Designing a minibinder against a sigma-70 factor

The target was an RNA polymerase sigma-70 factor from Prevotellaceae.

Target sequence: MTLSEYRLYFRQFYPSLLLYATRLLVHGDMEDVVQDAFVDLWHRRNAMDDAAHIKSFLYRAVYTKSLNVIKHRNVVSGYAAECSTLEAMRLAYYDPGSNQVDMDLENQELREKIDAAIDELPDKRRQIFRMSYLHGMSNKDIAQVMDISVRTVEAQLYKALRFLRHRLERLVLLLVLMFVYG

Starting binder: MRRRRRSSRRQAQNYLAPFARLAYIMFDRKDAIPLVPKFLELFKKFEENGGTPREFASEMAKLFAEALSSQ

The two are predicted to dock like this:
Amino acid sequence: MTLSEYRLYFRQFYPSLLLYATRLLVHGDMEDVVQDAFVDLWHRRNAMDDAAHIKSFLYRAVYTKSLNVIKHRNVVSGYAAECSTLEAMRLAYYDPGSNQVDMDLENQELREKIDAAIDELPDKRRQIFRMSYLHGMSNKDIAQVMDISVRTVEAQLYKALRFLRHRLERLVLLLVLMFVYG
Amino acid sequence: MRRRRRSSRRQAQNYLAPFARLAYIMFDRKDAIPLVPKFLELFKKFEENGGTPREFASEMAKLFAEALSSQ
């Protein structure tokens, strides 16, 4: 990716990424998070040659950096212990152990099967599911970010959960047989 | 000091996220929310009492299966 191409991607995606970060953060840091995501893109520019992959990379980078900001704020604020526990578990999902070599094969297969099931969702439904279940966004905020009705968000989440529950029910059975009876 | 103990703790800790993810998917939110603190308490007991990551994952799977049967 050339500097000219990088500047075009910046102009194309910066406004929507800033809006996305604003929905996650509410107070400050939105511009820093988006700028840091574009710095990350520049460092990986020679591995990035598809516009769809670049868009997905930028949204994920903004998401991950925004969660780090939220994690820091929650530690400082001391707000609701139950909320902090839930957010810690969501952050642990995006920060698997720093050394994947130490992860046993059974855990790696478990994570891969869960992620593969989520990846089988249609693109829009998958984004909405992740915003709700991984990022803790309200249906109202998801509706605004995706430019759709709250009713559409609710329908998409229902369909996502119905699919995932059916898709993962064999994994749950195997998990019980392997770890409890095996 | 035994490096196997540090690696064992990290491997056990790495099971928390996928089980929490499964709980949020497989259960209604009202049933999933109380389950996740129970996973964290099992991990605290694992840290105190020791054991293998497989034994810890087995205890988590038992708790998950009990929650499924009470649905």

All structures and changes in binding described here were computational predictions, and none was checked by measurement.

1. The binder changes Y15D, L22N and R54E were together predicted to destabilize the complex severely, so the starting design remained the incumbent. Binder Tyr15 had hydrogen-bonded to target Asp104, Leu22 had rested against target Leu168 and Val172, and Arg54 had bonded to the backbone of target Met178. The mutant could not be placed reliably. New carboxylates near an acidic patch and an amide on a hydrophobic surface were plausible causes.

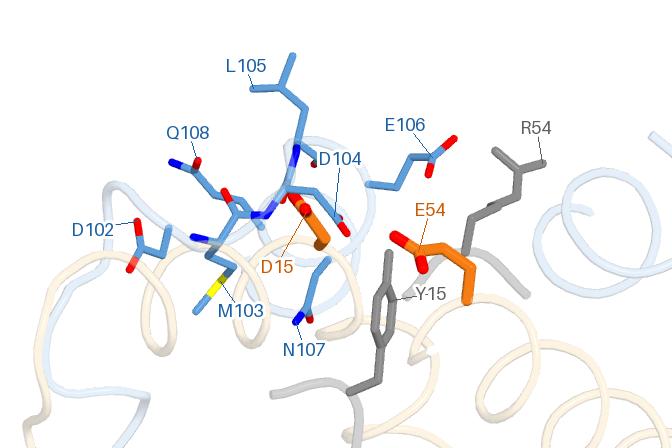
Y15D and R54E, laid onto the earlier pose near target Asp104, Glu106 and Asn107, with old side chains gray, new ones orange and target residues blue. Dashes in these pictures mark polar contacts in a single prediction; the description keeps to bonds found in a majority of the models.

2. P18T was predicted to stabilize the complex greatly, and this mutant became the incumbent. In the binder's first helix, proline had simply leaned on target Leu110 and Arg111. Threonine kept the Leu110 contact while hydrogen-bonding to target Asn107 and Arg111. A hydroxyl paired with a methyl group apparently suited this partly polar site, and removing proline may also have steadied the helix.

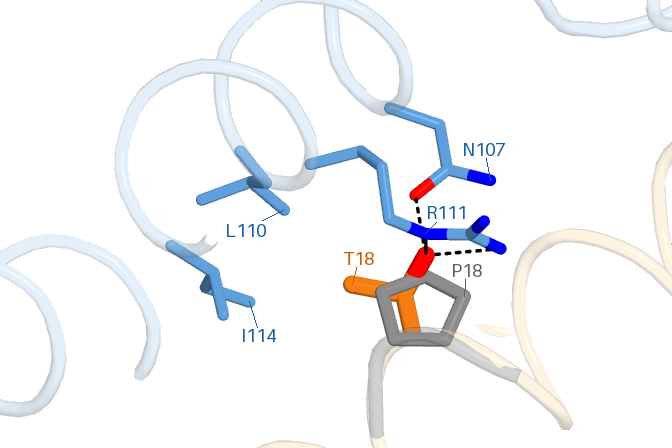
P18T beside target Asn107, Leu110 and Arg111.

3. Strong destabilization was predicted for R54N, K62E and L68I, all in the binder's third helix, and the mutant was discarded. Binder Arg54 had formed a salt bridge with target Glu106 and contacted Met178 and Phe179, whereas the shorter, neutral asparagine only grazed target Asp104. Binder Glu62 still met target Val180, and Ile68 settled against target Val172. Losing the arginine was the likeliest cause, though it was not tested alone.

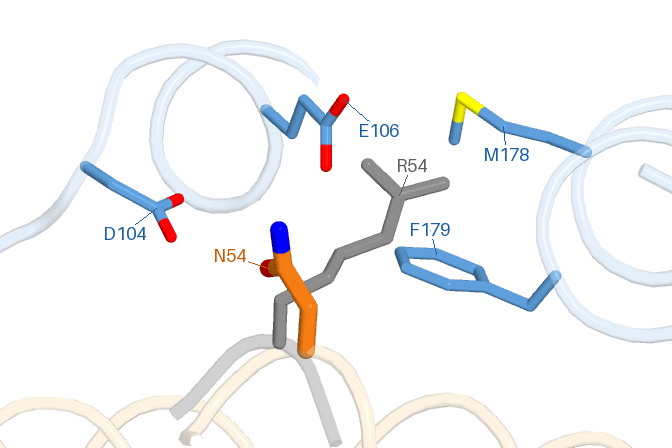
R54N with target Asp104, Glu106, Met178 and Phe179.

4. Combining E47V, R54V and K62R was predicted to destabilize the complex sharply, leaving the incumbent in place. Binder position 47 had no lasting target contact either way, and Arg62 only brushed target Val180. Binder Val54 retained contact with target Phe179 but could not bond to Glu106 or Met178. The binder shifted, and its Thr18 lost the hydrogen bond to target Arg111. Hydrophobic contact alone seemed insufficient at position 54.

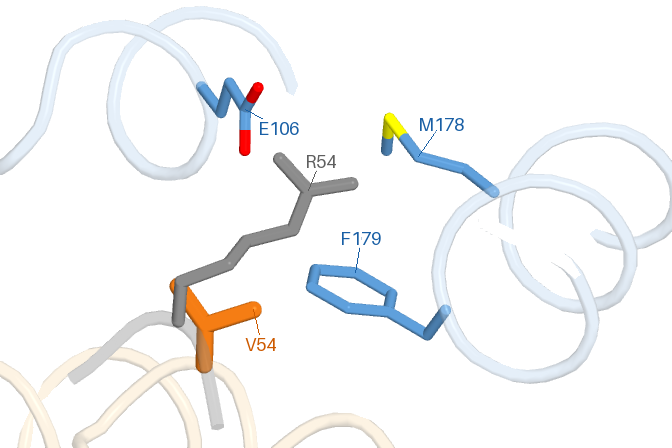
R54V with target Glu106, Met178 and Phe179.

5. The mutant with R9G and Y15R was predicted to destabilize the complex greatly and was dropped. Binder Arg9 had made no persistent contact, but Tyr15 had lain against target Asp104, Asn107 and Phe179. No dependable binding arrangement emerged. Arginine may have been a poor substitute for the ring, and glycine may have loosened the first helix.

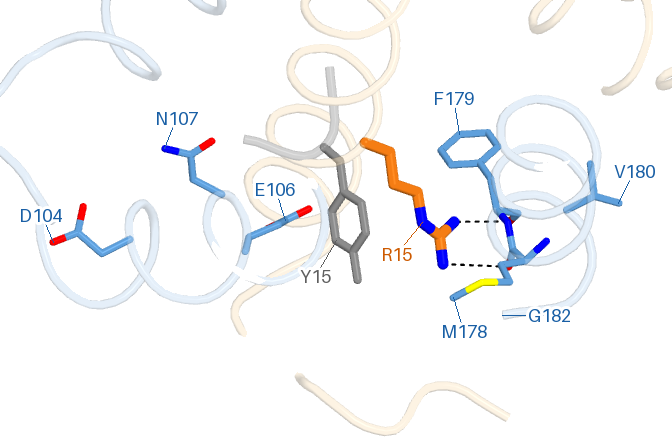
Y15R near target Asp104, Asn107 and Phe179.

6. N14G, M26L and R29W were jointly predicted to destabilize the complex heavily, so none was kept. Binder Gly14 preserved the backbone hydrogen bonds to target Asn107 and Arg111 but gave up contact with Met103. At the end of the first helix, Leu26 stayed on target Arg165 and exchanged Val172 for Leu168, while neighboring binder Phe27 lost its backbone bond to Arg165. Binder Trp29, like the arginine, hardly reached the target. These scattered differences singled out no cause.

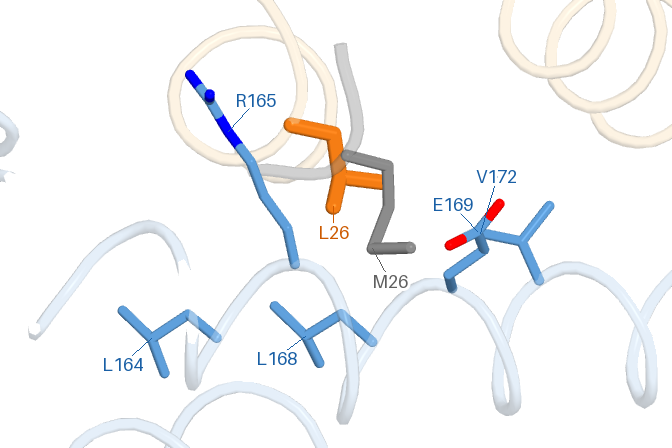
M26L among target Arg165, Leu168 and Val172.

7. Q13F was predicted to leave the stability of the complex about the same, and the incumbent stayed. In the binder's first helix, glutamine had lacked a regular partner, whereas phenylalanine lay against target Ala88 and Ala92. Extra hydrophobic contact here brought no evident benefit.

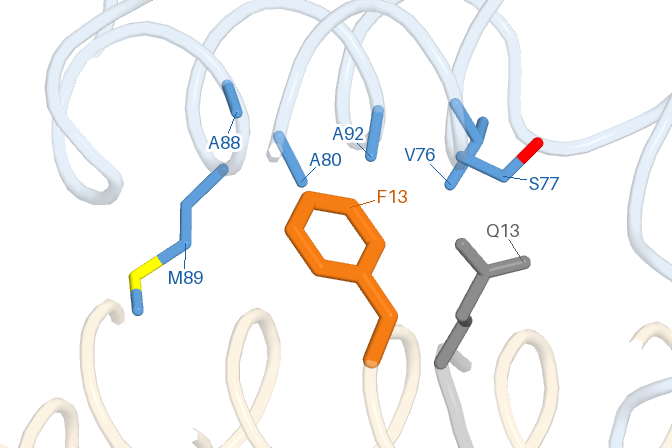
Q13F near target Ala88, Met89 and Ala92.

8. T18H was predicted to destabilize the complex, so threonine was retained. Histidine still hydrogen-bonded to target Asn107 and touched Leu110 and Arg111, but no longer bonded to Arg111. Nearby, binder Asn14 lost its backbone hydrogen bonds, and Tyr15 switched from target Asp104 to Glu106. The larger ring probably disturbed the surrounding polar network.

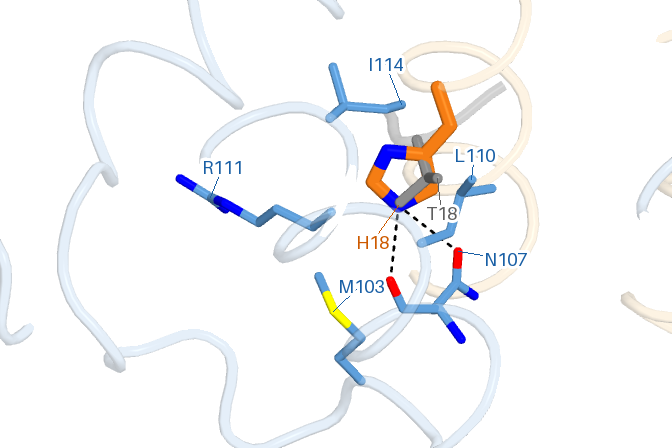
T18H with target Asn107, Leu110 and Arg111.

9. A large destabilization was predicted for Y15A, which was rejected. Alanine kept none of the tyrosine's contacts with target Asp104, Asn107 and Phe179. The binder moved, and its Asn14 and Thr18 lost their hydrogen bonds to target Arg111. As an isolated change, this suggested that Tyr15 anchored the first helix.

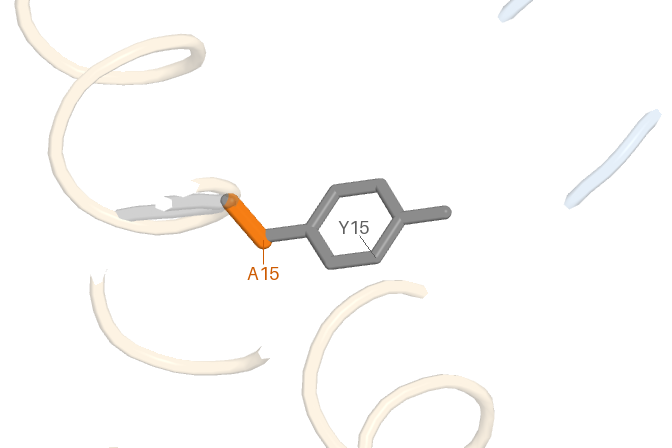
Y15A, with the old binder laid onto the new pose and no target residue close enough to draw.

10. R21F with S58R was predicted to stabilize the complex, giving a new incumbent. In the binder's first helix, Phe21 surrendered the salt bridge to target Asp115, kept Tyr93 and Ile114, and added Ile118 and Leu134. In the third helix, Arg58 lay against target Phe179, whose backbone the serine had hydrogen-bonded. An aromatic ring plausibly suited the hydrophobic pocket around position 21, but the credit belonged to the pair.

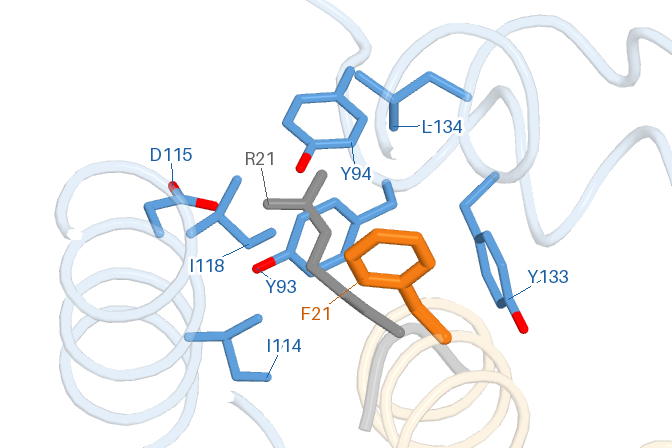
R21F among target Tyr93, Ile114, Asp115, Ile118 and Leu134.

11. Together, L16Y, A57R and A61G were predicted to destabilize the complex and were set aside. Binder Tyr16 met target Met89 as leucine had. Binder Arg57 stayed on target Phe179 and gained a salt bridge to Glu106, while Gly61, like alanine, made only glancing contact. Elsewhere, binder Ile25 lost target Leu168. Lost packing, or glycine's flexibility within the third helix, may have outweighed the new charge pair.

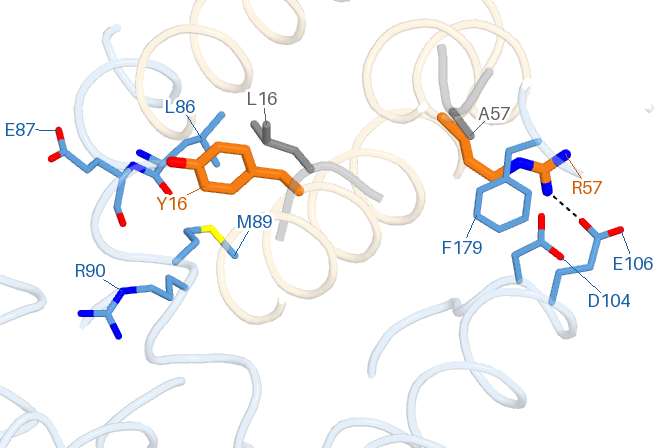
A57R and L16Y with target Met89, Glu106 and Phe179.

12. The pair L40I and A57K was predicted to destabilize the complex, and the incumbent held. In the binder's second helix, Ile40 lost the leucine's contact with target Met89 and merely skimmed Thr85. Binder Lys57 formed salt bridges with target Asp104 and Glu106, but binder Arg54 lost its own bridge to Glu106. The added positive charge may have competed with an existing interaction.

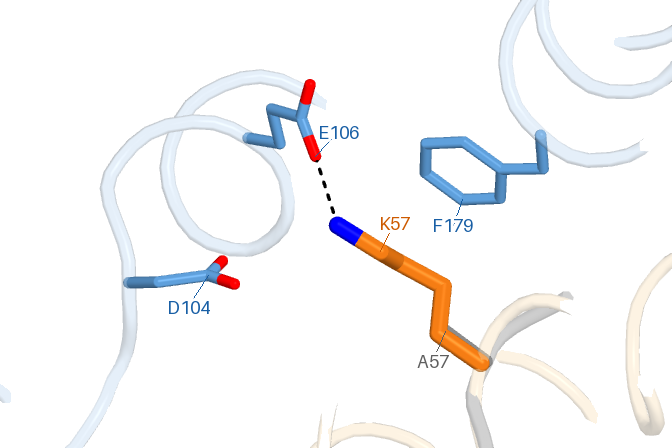
A57K with target Asp104, Glu106 and Phe179.

13. Y15F, T18R and I25A were predicted to destabilize the complex drastically and went no further. Binder Phe15 still lay on target Asn107 and Phe179 but lacked the hydroxyl that had bonded to Asp104. Binder Arg18 lost the threonine's hydrogen bonds and brought positive charge close to target Arg111. Binder Ala25 was too small to match the isoleucine's packing against target Phe129, Leu164 and Leu168. Any of these could have contributed.

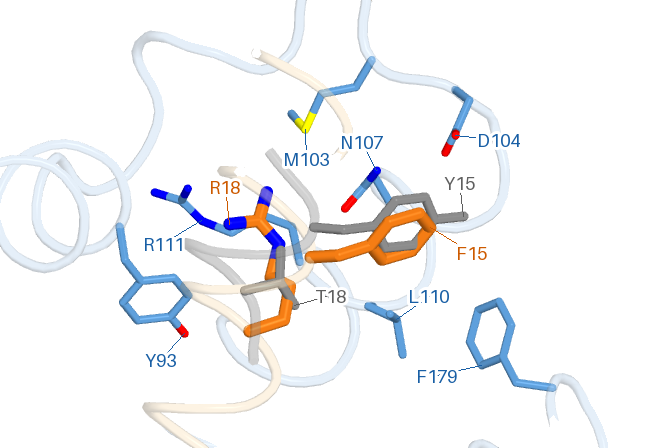
T18R and Y15F near target Asp104, Asn107, Arg111 and Phe179.

14. For A17L, no appreciable change in stability was predicted, so alanine stayed. In the binder's first helix, leucine kept the contact with target Ala92 and also reached Tyr63 and Met89. This surface appeared to tolerate more bulk without rewarding it.

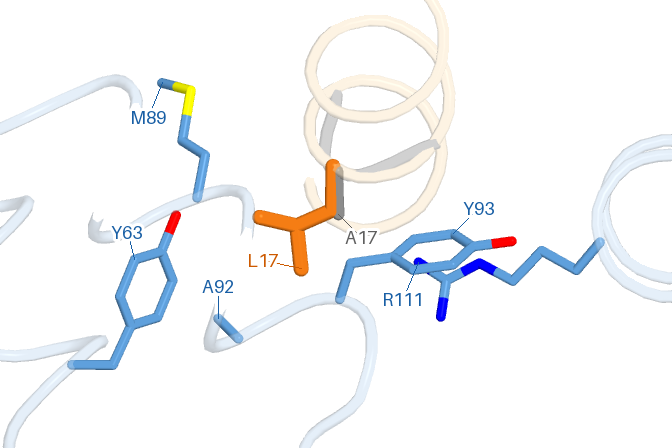
A17L near target Tyr63, Met89 and Ala92, with the old binder laid onto the new pose.

15. The combination of Y15H, T18S and R54H was predicted to destabilize the complex and was not adopted. Binder His15 still hydrogen-bonded to target Asp104, and Ser18 to target Asn107 and Arg111, but serine lost the threonine's packing on Leu110 and Arg111. Binder His54 reduced the salt bridge with target Glu106 to a hydrogen bond. Keeping the polar partners apparently did not compensate for lost bulk and charge.

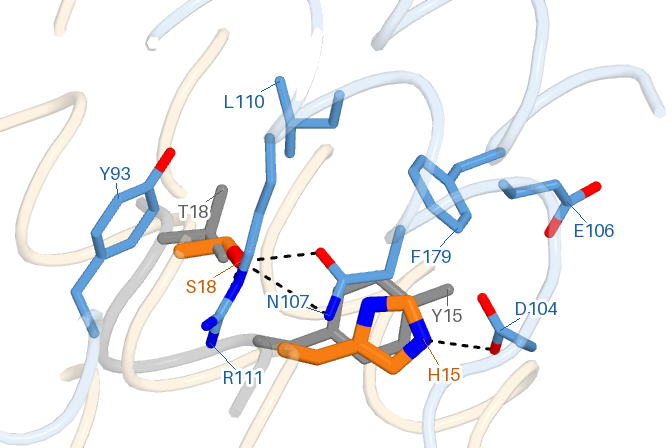
T18S and Y15H with target Asp104, Asn107, Leu110 and Arg111.

16. S7R, N14Q and A61T were predicted to stabilize the complex, and this mutant replaced the incumbent. Binder Arg7 just reached target Asp102, where serine had had no regular partner. The longer binder Gln14 kept the asparagine's contacts and added a hydrogen bond to the backbone of target Ser98. Binder Thr61 nestled against target Leu175, Val176 and Val180, probably filling space that alanine had left. Their individual contributions were not separated.

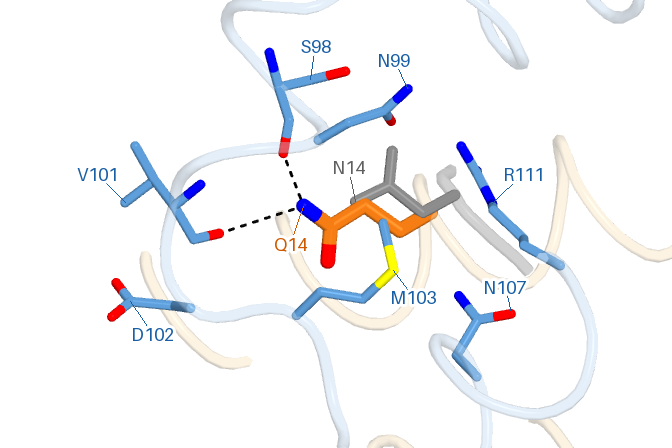
N14Q near target Ser98, Met103, Asn107 and Arg111.

The best design overall carried S7R, N14Q, P18T, R21F, S58R and A61T, and was predicted to form a far more stable complex than the starting binder.

Final binder: MRRRRRRSRRQAQQYLATFAFLAYIMFDRKDAIPLVPKFLELFKKFEENGGTPREFAREMTKLFAEALSSQ

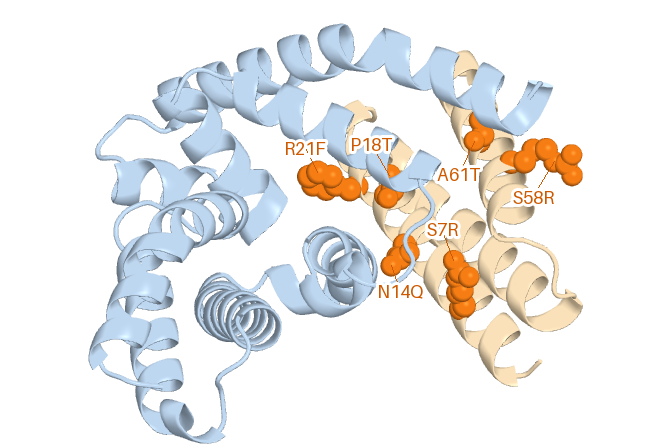
The whole final complex, with the target pale blue, the binder pale orange and side chains that differ from the start as orange spheres.

The predictions favored a binder whose first helix carried most of the interface. The clearest preferences were tyrosine at position 15, against target Asp104, Asn107 and Phe179, and threonine at 18, small and polar beside target Asn107, Leu110 and Arg111. Evidence from combined changes also favored glutamine at 14, an aromatic ring at 21 by target Tyr93 and Ile114, and sizable hydrophobic side chains at 22 and 25. In the third helix, it favored arginine at 54 for target Glu106, with arginine at 58 and threonine at 61 on the target's hydrophobic stretch from Leu175 to Val180.

Extra bulk at binder positions 13 and 17 offered no predicted gain. The predictions argued against truncating Tyr15 or putting a larger residue at 18 and, more tentatively, against replacing Arg54, adding positive charge at 57 or introducing glycine into the helices.